Target, a DUF3168 domain-containing protein from Comamonadaceae: MSLEADFTQLIMMLCPRITPDVADVGTQTPYVIWEQVGGTSLRFLDGTAADKRRAEIQFTVWHTTRGAANALMLQIEDLLCTSTATLQAQPLGGLGAGFDDADELKGAVMSFSIWGAR

Starting design, a 66-residue minibinder: GPRITEAELRRLADRQAALFGEGGRARLVSADADSAEFEYEWRNDDGRPARQRPRFSKLILALFVR

Predicted structure:
Amino acid sequence: MSLEADFTQLIMMLCPRITPDVADVGTQTPYVIWEQVGGTSLRFLDGTAADKRRAEIQFTVWHTTRGAANALMLQIEDLLCTSTATLQAQPLGGLGAGFDDADELKGAVMSFSIWGAR
Amino acid sequence: GPRITEAELRRLADRQAALFGEGGRARLVSADADSAEFEYEWRNDDGRPARQRPRFSKLILALFVR
Repeated sequence: MSLEADFTQLIMMLCPRITPDVADVGTQTPYVIWEQVGGTSLRFLDGTAADKRRAEIQFTVWHTTRGAANALMLQIEDLLCTSTATLQAQPLGGLGAGFDDADELKGAVMSFSIWGAR
Repeated sequence: GPRITEAELRRLADRQAALFGEGGRARLVSADADSAEFEYEWRNDDGRPARQRPRFSKLILALFVR
């Protein structure tokens, strides 16, 4: 199972509405969006793929209040960083903020370097 | 795979229902040696019904059962 499938299944235990890139219009809050913003592919000298890779993933929690958005993102951080049997995640900085004027949503943003299954 | 009883999976599903707000539901659909399928039903903010039927690895589920 890929590292993307792994972090998706973990996060679904906190927030079942998680999708890459965009959510459908009208999606119930809270929801989580993720986007890969970097990473590293590993190859052996014979050109075959390693069974692990590193992805840099940005998560955004959208919620109705700043406090709720931040709280859920911090739960996600704790879950990703302590689920070491599944993947290895490290924050790439701290909690950031977003705001969606159209739906008056509050965004909490955090990026991670995640090592896991290719 | 991890030893997770059907009762533990049903209790997990019952706890998950809180994630979907008033009128939301979550239930265990099936399980095999390595995974379990859940079904979620809720209403989106525009009032439309929504449904998901994810299948989770028991390695993941073991982190959340008691």

The site on the target spans a helical surface (Q9, L10, M12, M13, L14 and L79), the neighboring P16 and R17, and a loop bearing G26 and Q28. All structures and binding effects here come from computation, not measurement, and may be mistaken. Each trial alters the reference, the best binder so far, which is initially the starting design.

In trial 1, I60→T/F64→M is predicted to weaken binding greatly. In the binder's second helix, I60 lies against target Q9 and L10, and F64 against target L10, M13 and L79. The variant cannot be placed reliably, perhaps because a smaller polar residue and a flexible one cover this largely nonpolar surface poorly.

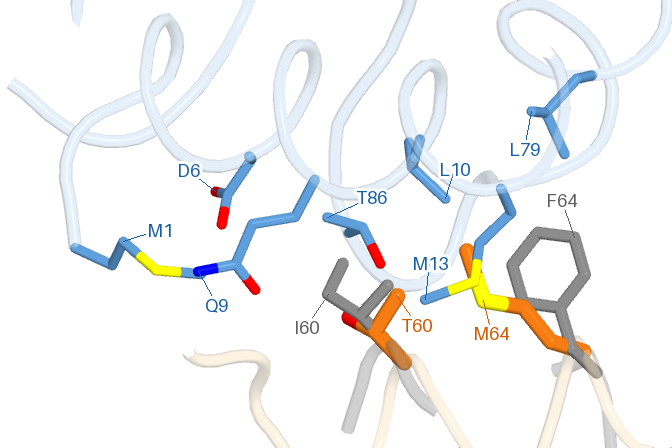
I60→T/F64→M overlaid on the reference pose near target Q9, L10, M13 and L79, with old side chains gray, new ones orange and target residues blue. Dashes in these pictures mark polar contacts in a single prediction; the text follows the consensus of the predictions, so the two can differ.

In trial 2, Q52→D/L63→F is expected to reduce affinity sharply. Binder Q52, on the third strand, only grazes target M12 and P16, as helical L63 does target L10, S83 and T86. No dependable binding mode emerges, and such marginal contacts do not explain why.

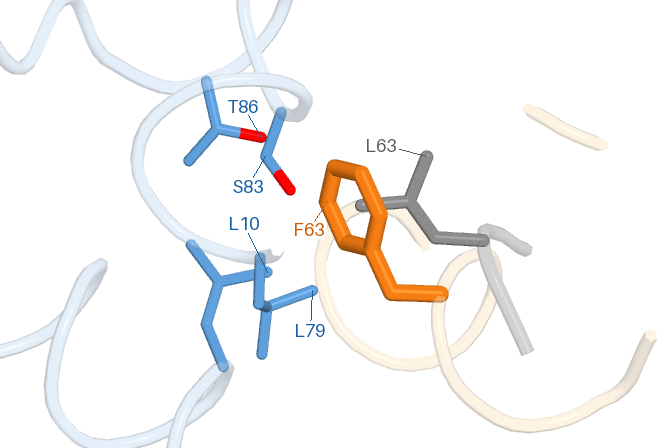
L63→F overlaid on the reference pose, with target L10, S83 and T86.

The F20→N/R48→E variant of trial 3 is predicted to bind more tightly and becomes the reference. In the binder's first helix, N20 trades the ring's contact with target P16 for a hydrogen bond to target R17, keeping its backbone bond to Q28. On the third strand, E48 gives up the arginine's bond to the target V25 backbone. Binder Q16 also gains a bond to the target M13 backbone. The new polar contacts may outweigh the losses, but neither substitution is isolated.

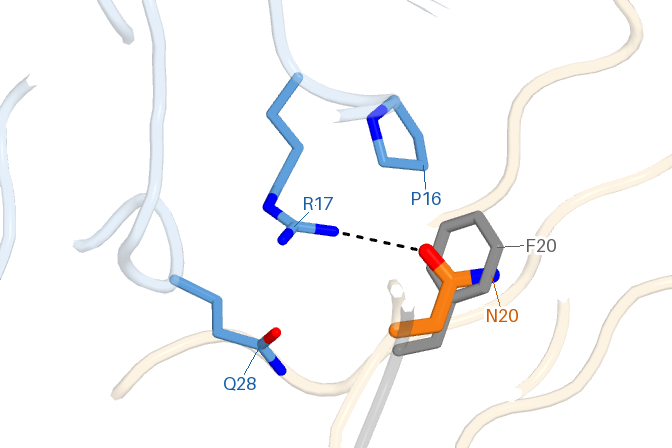
F20→N beside target P16, R17 and Q28.

In trial 4, P54→R/F56→N/I60→E is predicted to destabilize the complex severely. Binder loop residue P54 rests on target M12, fourth-strand F56 on target Q9, M12 and M13, and I60 on target Q9 and L10. The variant's position is uncertain, plausibly because polar and charged groups are costly to bury here.

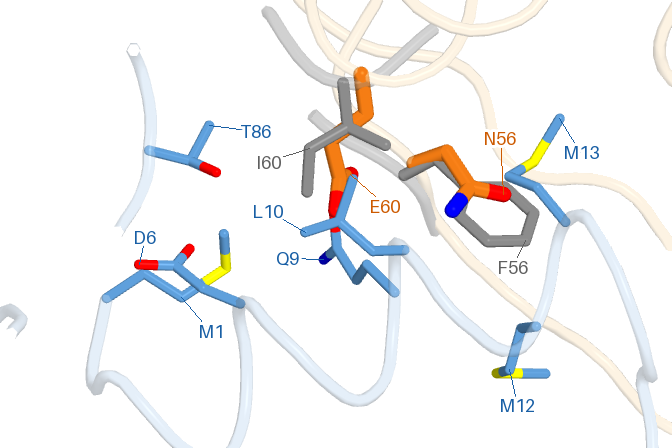
I60→E/F56→N overlaid on the reference pose, with target Q9, L10, M12 and M13.

Trial 5, F56→L/S57→T, is expected to give a much weaker binder. L56 still meets target Q9 but loses M12 and M13. Next door, T57 adds contact with target M1 and a side-chain hydrogen bond to Q9, without compensating. Hydrophobicity alone therefore seems insufficient at position 56, where a broad ring can reach both methionines.

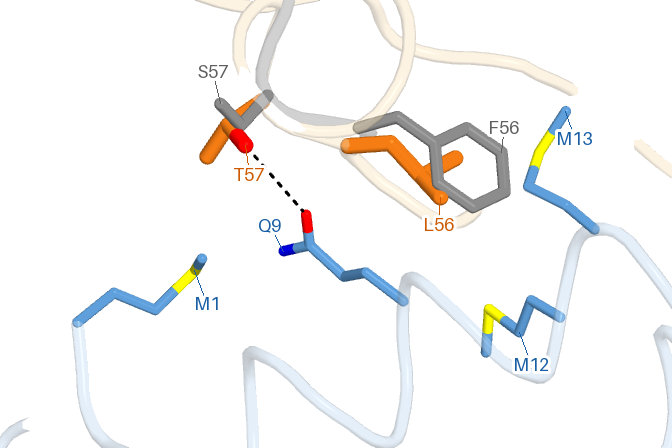
F56→L/S57→T with target M1, Q9, M12 and M13.

In trial 6, L19→G/D45→L is predicted to weaken binding markedly. Binder L19 covers target L14 and P16, while loop residue D45 pairs its backbone with that of target G26. No trustworthy pose results. Glycine removes the nonpolar side chain and may loosen the first helix, and leucine may reshape the loop.

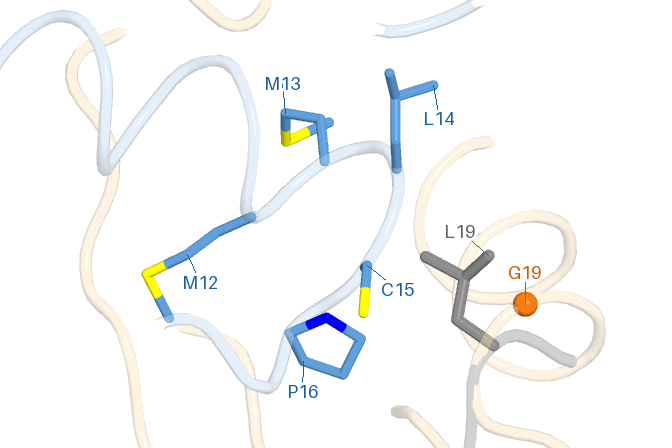
L19→G near target L14 and P16.

In trial 7, L19→I/R55→S is expected to enhance affinity, and both substitutions enter the reference. I19 keeps target L14, while contact with target P16 and the backbone bond to R17 pass to binder N20, which loses its side-chain bond to R17. Fourth-strand S55 preserves the backbone bond to target Q9, and binder Q16 switches its bond from the target M13 backbone to that of M12. The first helix may sit better, though these exchanges do not clearly explain the gain.

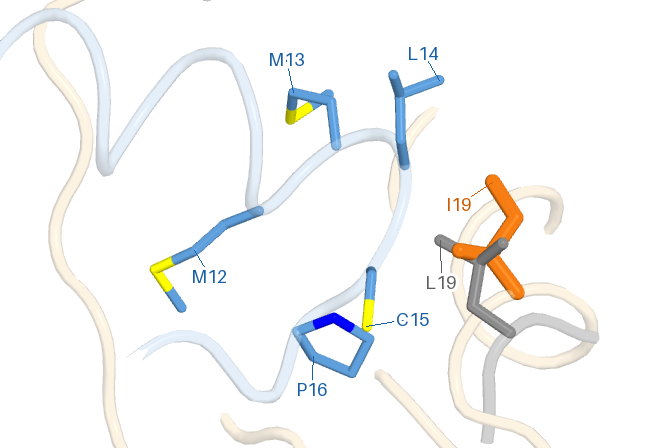
L19→I near target M13, L14 and P16.

The Q16→I/I60→T variant of trial 8 is predicted to bind far more weakly. Isoleucine cannot make the side-chain bond from binder Q16 to the target M12 backbone, and threonine offers less nonpolar surface to target Q9, L10 and T86. Either change could account for the poorly defined complex.

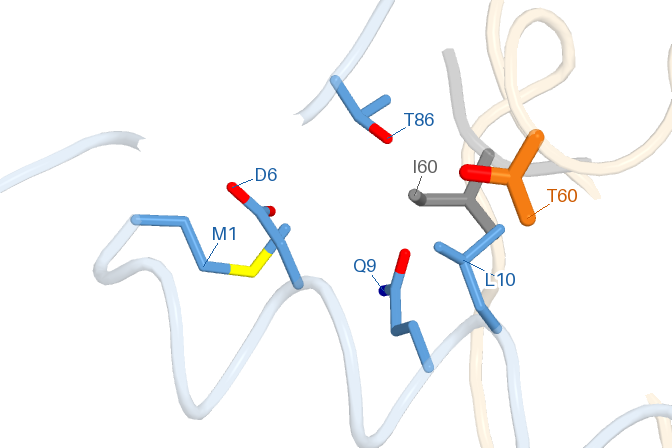
I60→T with target Q9, L10 and T86.

In trial 9, L59→A/L61→I is predicted to destabilize the complex substantially. Within the binder's second helix, position 59 makes no persistent contact before or after, whereas I61 loses the leucine's hold on target M13. Binder S57 also loses its backbone bond to target Q9. Branching close to the backbone may leave isoleucine the wrong shape for position 61.

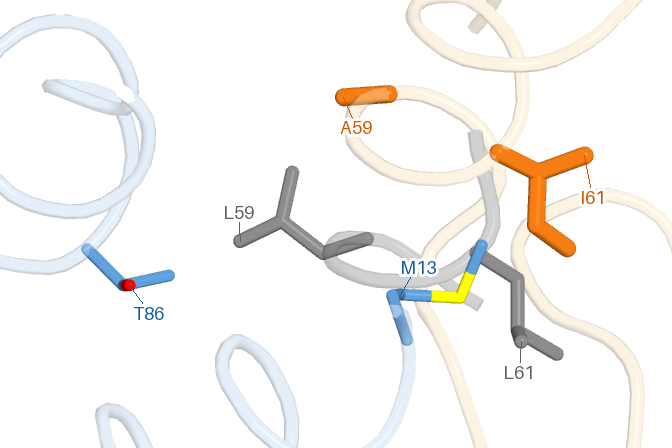
L61→I/L59→A with target M13 and T86.

Trial 10, R43→K/F56→P, is expected to reduce affinity greatly, and its pose is unresolved. Second-strand R43 bonds to target Q28 through its backbone, which lysine could in principle also do. Proline is the likelier problem, since it removes the ring lying on target M12 and M13 and tends to disrupt strands.

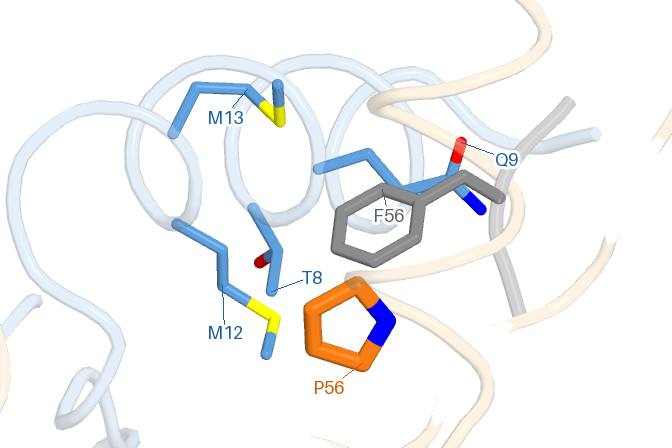
F56→P overlaid on the reference pose, with target Q9, M12 and M13.

In trial 11, Q16→W/W42→F/D45→P is expected to be a far weaker binder. Tryptophan puts bulk where glutamine bonds to the target M12 backbone, phenylalanine shrinks the second-strand ring against target P16 and R17, and proline constrains the loop paired with target G26. Without a reliable placement, their effects cannot be separated.

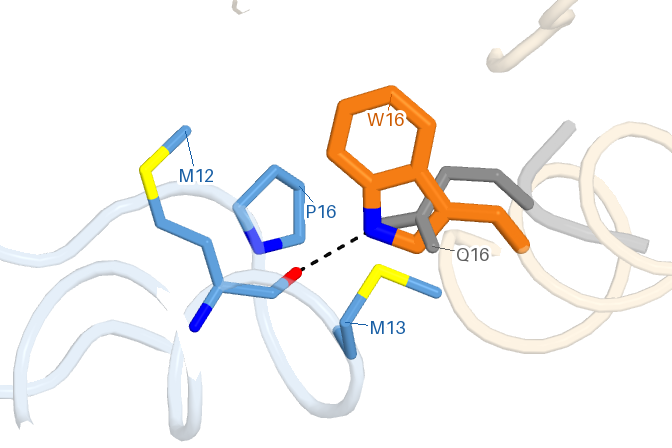
Q16→W beside target M12, M13 and P16.

In trial 12, S55→P/F56→Q/L59→I is predicted to weaken binding severely, leaving no credible pose. Binder position 55 bonds to target Q9 through its backbone, and proline lacks the amide hydrogen of other residues. Glutamine also strips the aromatic cover from target M12 and M13. Both are likelier causes than the change at L59, which has no lasting contact.

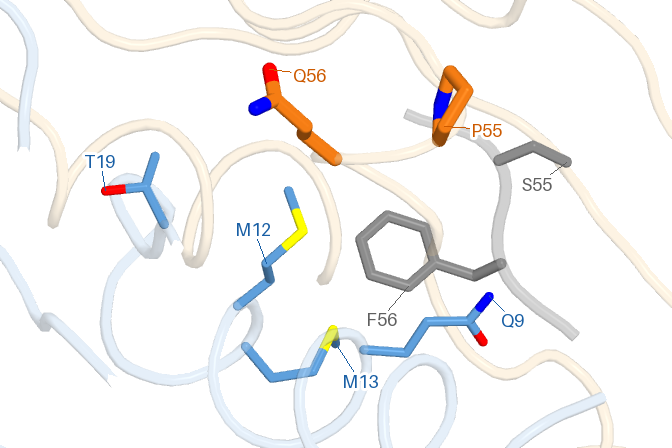
F56→Q/S55→P overlaid on the reference pose, with target Q9, M12 and M13.

The Y40→I/D45→P variant of trial 13 is predicted to bind much more weakly. Second-strand Y40 spans target M12 and P16, a reach isoleucine may lack, and proline again threatens the backbone pairing with target G26. The binding geometry is indeterminate.

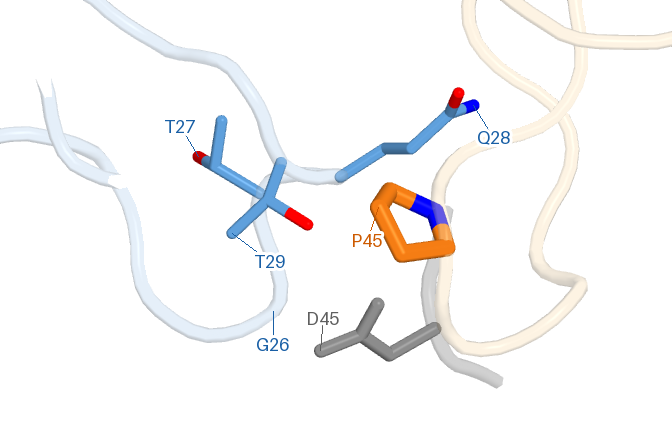
D45→P overlaid on the reference pose, with target G26, T27 and Q28.

In trial 14, N20→Q/E22→Q/S55→T is expected to reduce affinity considerably. Q20 retains target P16 and R17, and T55 retains target Q9. In the loop after the binder's first helix, however, Q22 loses the backbone bond to target Q28 and merely brushes it. That loss may contribute, although the contacts hardly explain so large a drop.

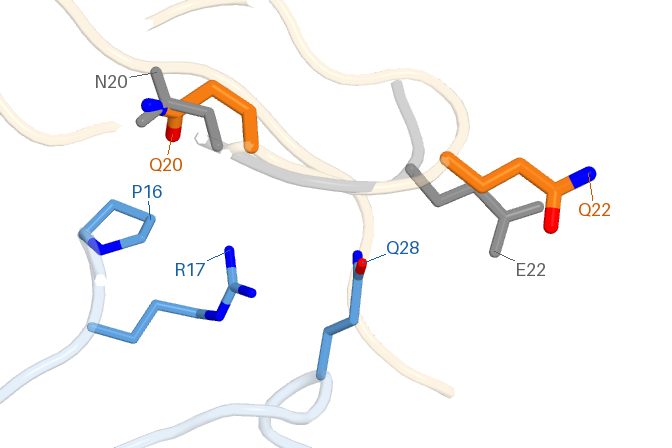
N20→Q/E22→Q with target P16, R17 and Q28.

In trial 15, E22→Y/F64→Y is predicted to destabilize the complex greatly, and no clear pose is found. The first substitution alters the loop bonded to target Q28. The second adds a hydroxyl facing nonpolar target L10, M13 and L79, where it may lack a partner.

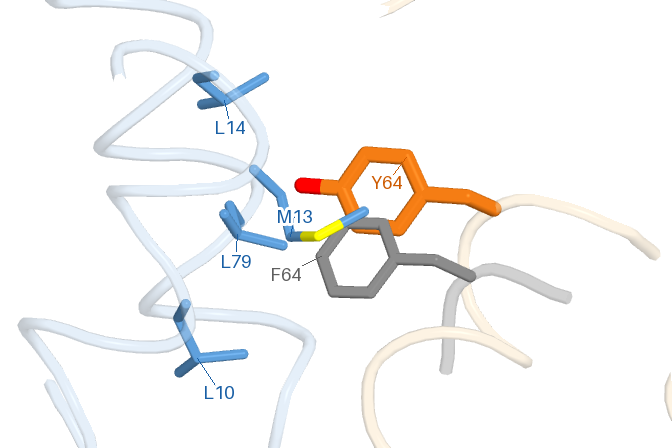
F64→Y with target L10, M13 and L79.

Trial 16, E22→M/F64→Y, is also expected to give a much weaker binder, again of uncertain placement. The shared tyrosine could be a poor fit against target L10, M13 and L79, but both variants also remove the glutamate near target Q28, so the cause remains open.

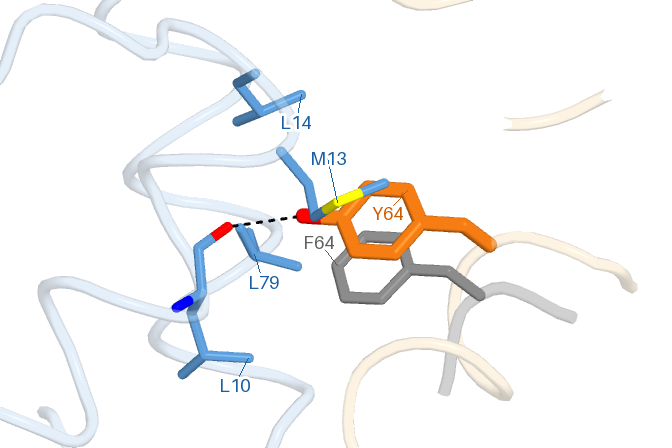
F64→Y beside target L10, M13, L14 and L79.

In trial 17, I19→H/E22→T is predicted to weaken binding sharply. Histidine brings a polar ring to the position touching target L14, and threonine may distort the loop at target Q28. The complex is too uncertain to reveal new contacts.

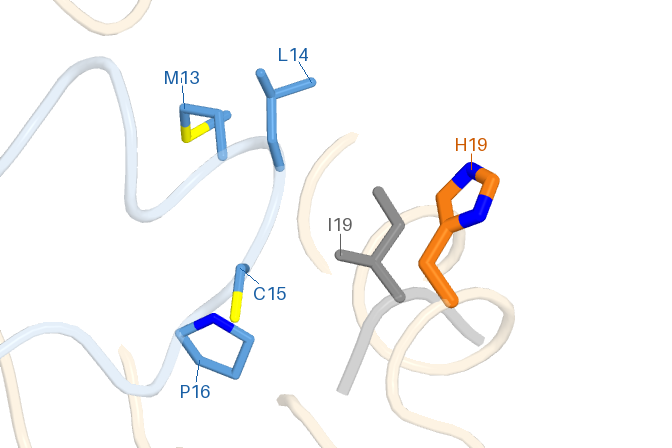
I19→H overlaid on the reference pose, with target L14 and P16.

In trial 18, N20→S/S55→R/L59→A is predicted to strengthen binding and is carried forward. S20 keeps the backbone bond to target R17 but releases P16, which binder I19 now contacts, and binder Q16 gains contact with target M13. The smaller serine may let the first helix settle closer. R55 keeps the backbone bond to target Q9, and A59 stays clear of the target. Its tolerance here points toward L61→I as the liability in trial 9.

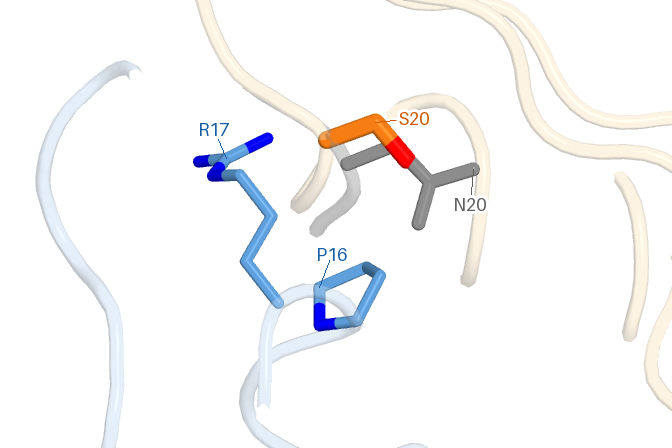
N20→S beside target P16 and R17.

This last variant is the best overall. It differs from the start by L19→I/F20→S/R48→E/L59→A, has a confidently modelled interface, and is predicted to bind far more tightly.

Final design: GPRITEAELRRLADRQAAISGEGGRARLVSADADSAEFEYEWRNDDGEPARQRPRFSKAILALFVR

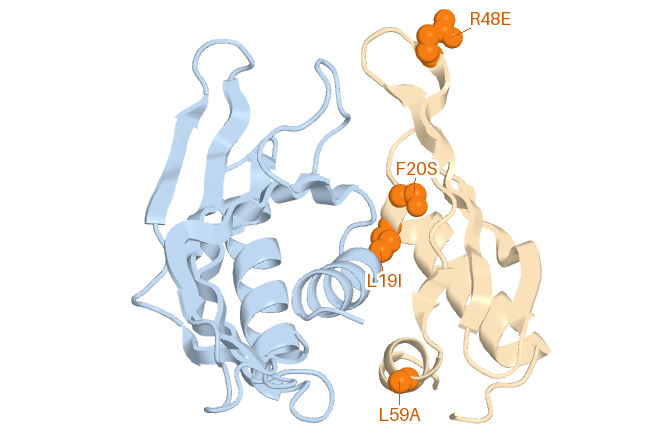
The final complex, with the target pale blue, the binder pale orange and side chains that differ from the start as orange spheres.

Because every trial combines substitutions, preferences at single positions are inferences. The predictions favor nonpolar cover over the target's helical surface: phenylalanine at binder positions 56 and 64, isoleucine at 60, leucine at 61, and isoleucine or leucine at 19 against target L14 and P16. They also favor keeping the aromatic Y40 and W42 at target P16 and R17, and glutamine at 16 for the target M12 backbone.

Around this core, the binder's backbone bonds to target R17 from position 20, Q28 from E22 and R43, G26 from D45, and Q9 from positions 55 and 57. Serine or asparagine suits position 20 and arginine or serine suits 55, while 48 and 59 need no target contact. The predictions argue against smaller or more polar residues in the core, replacement of E22, and proline at 45, 55 or 56.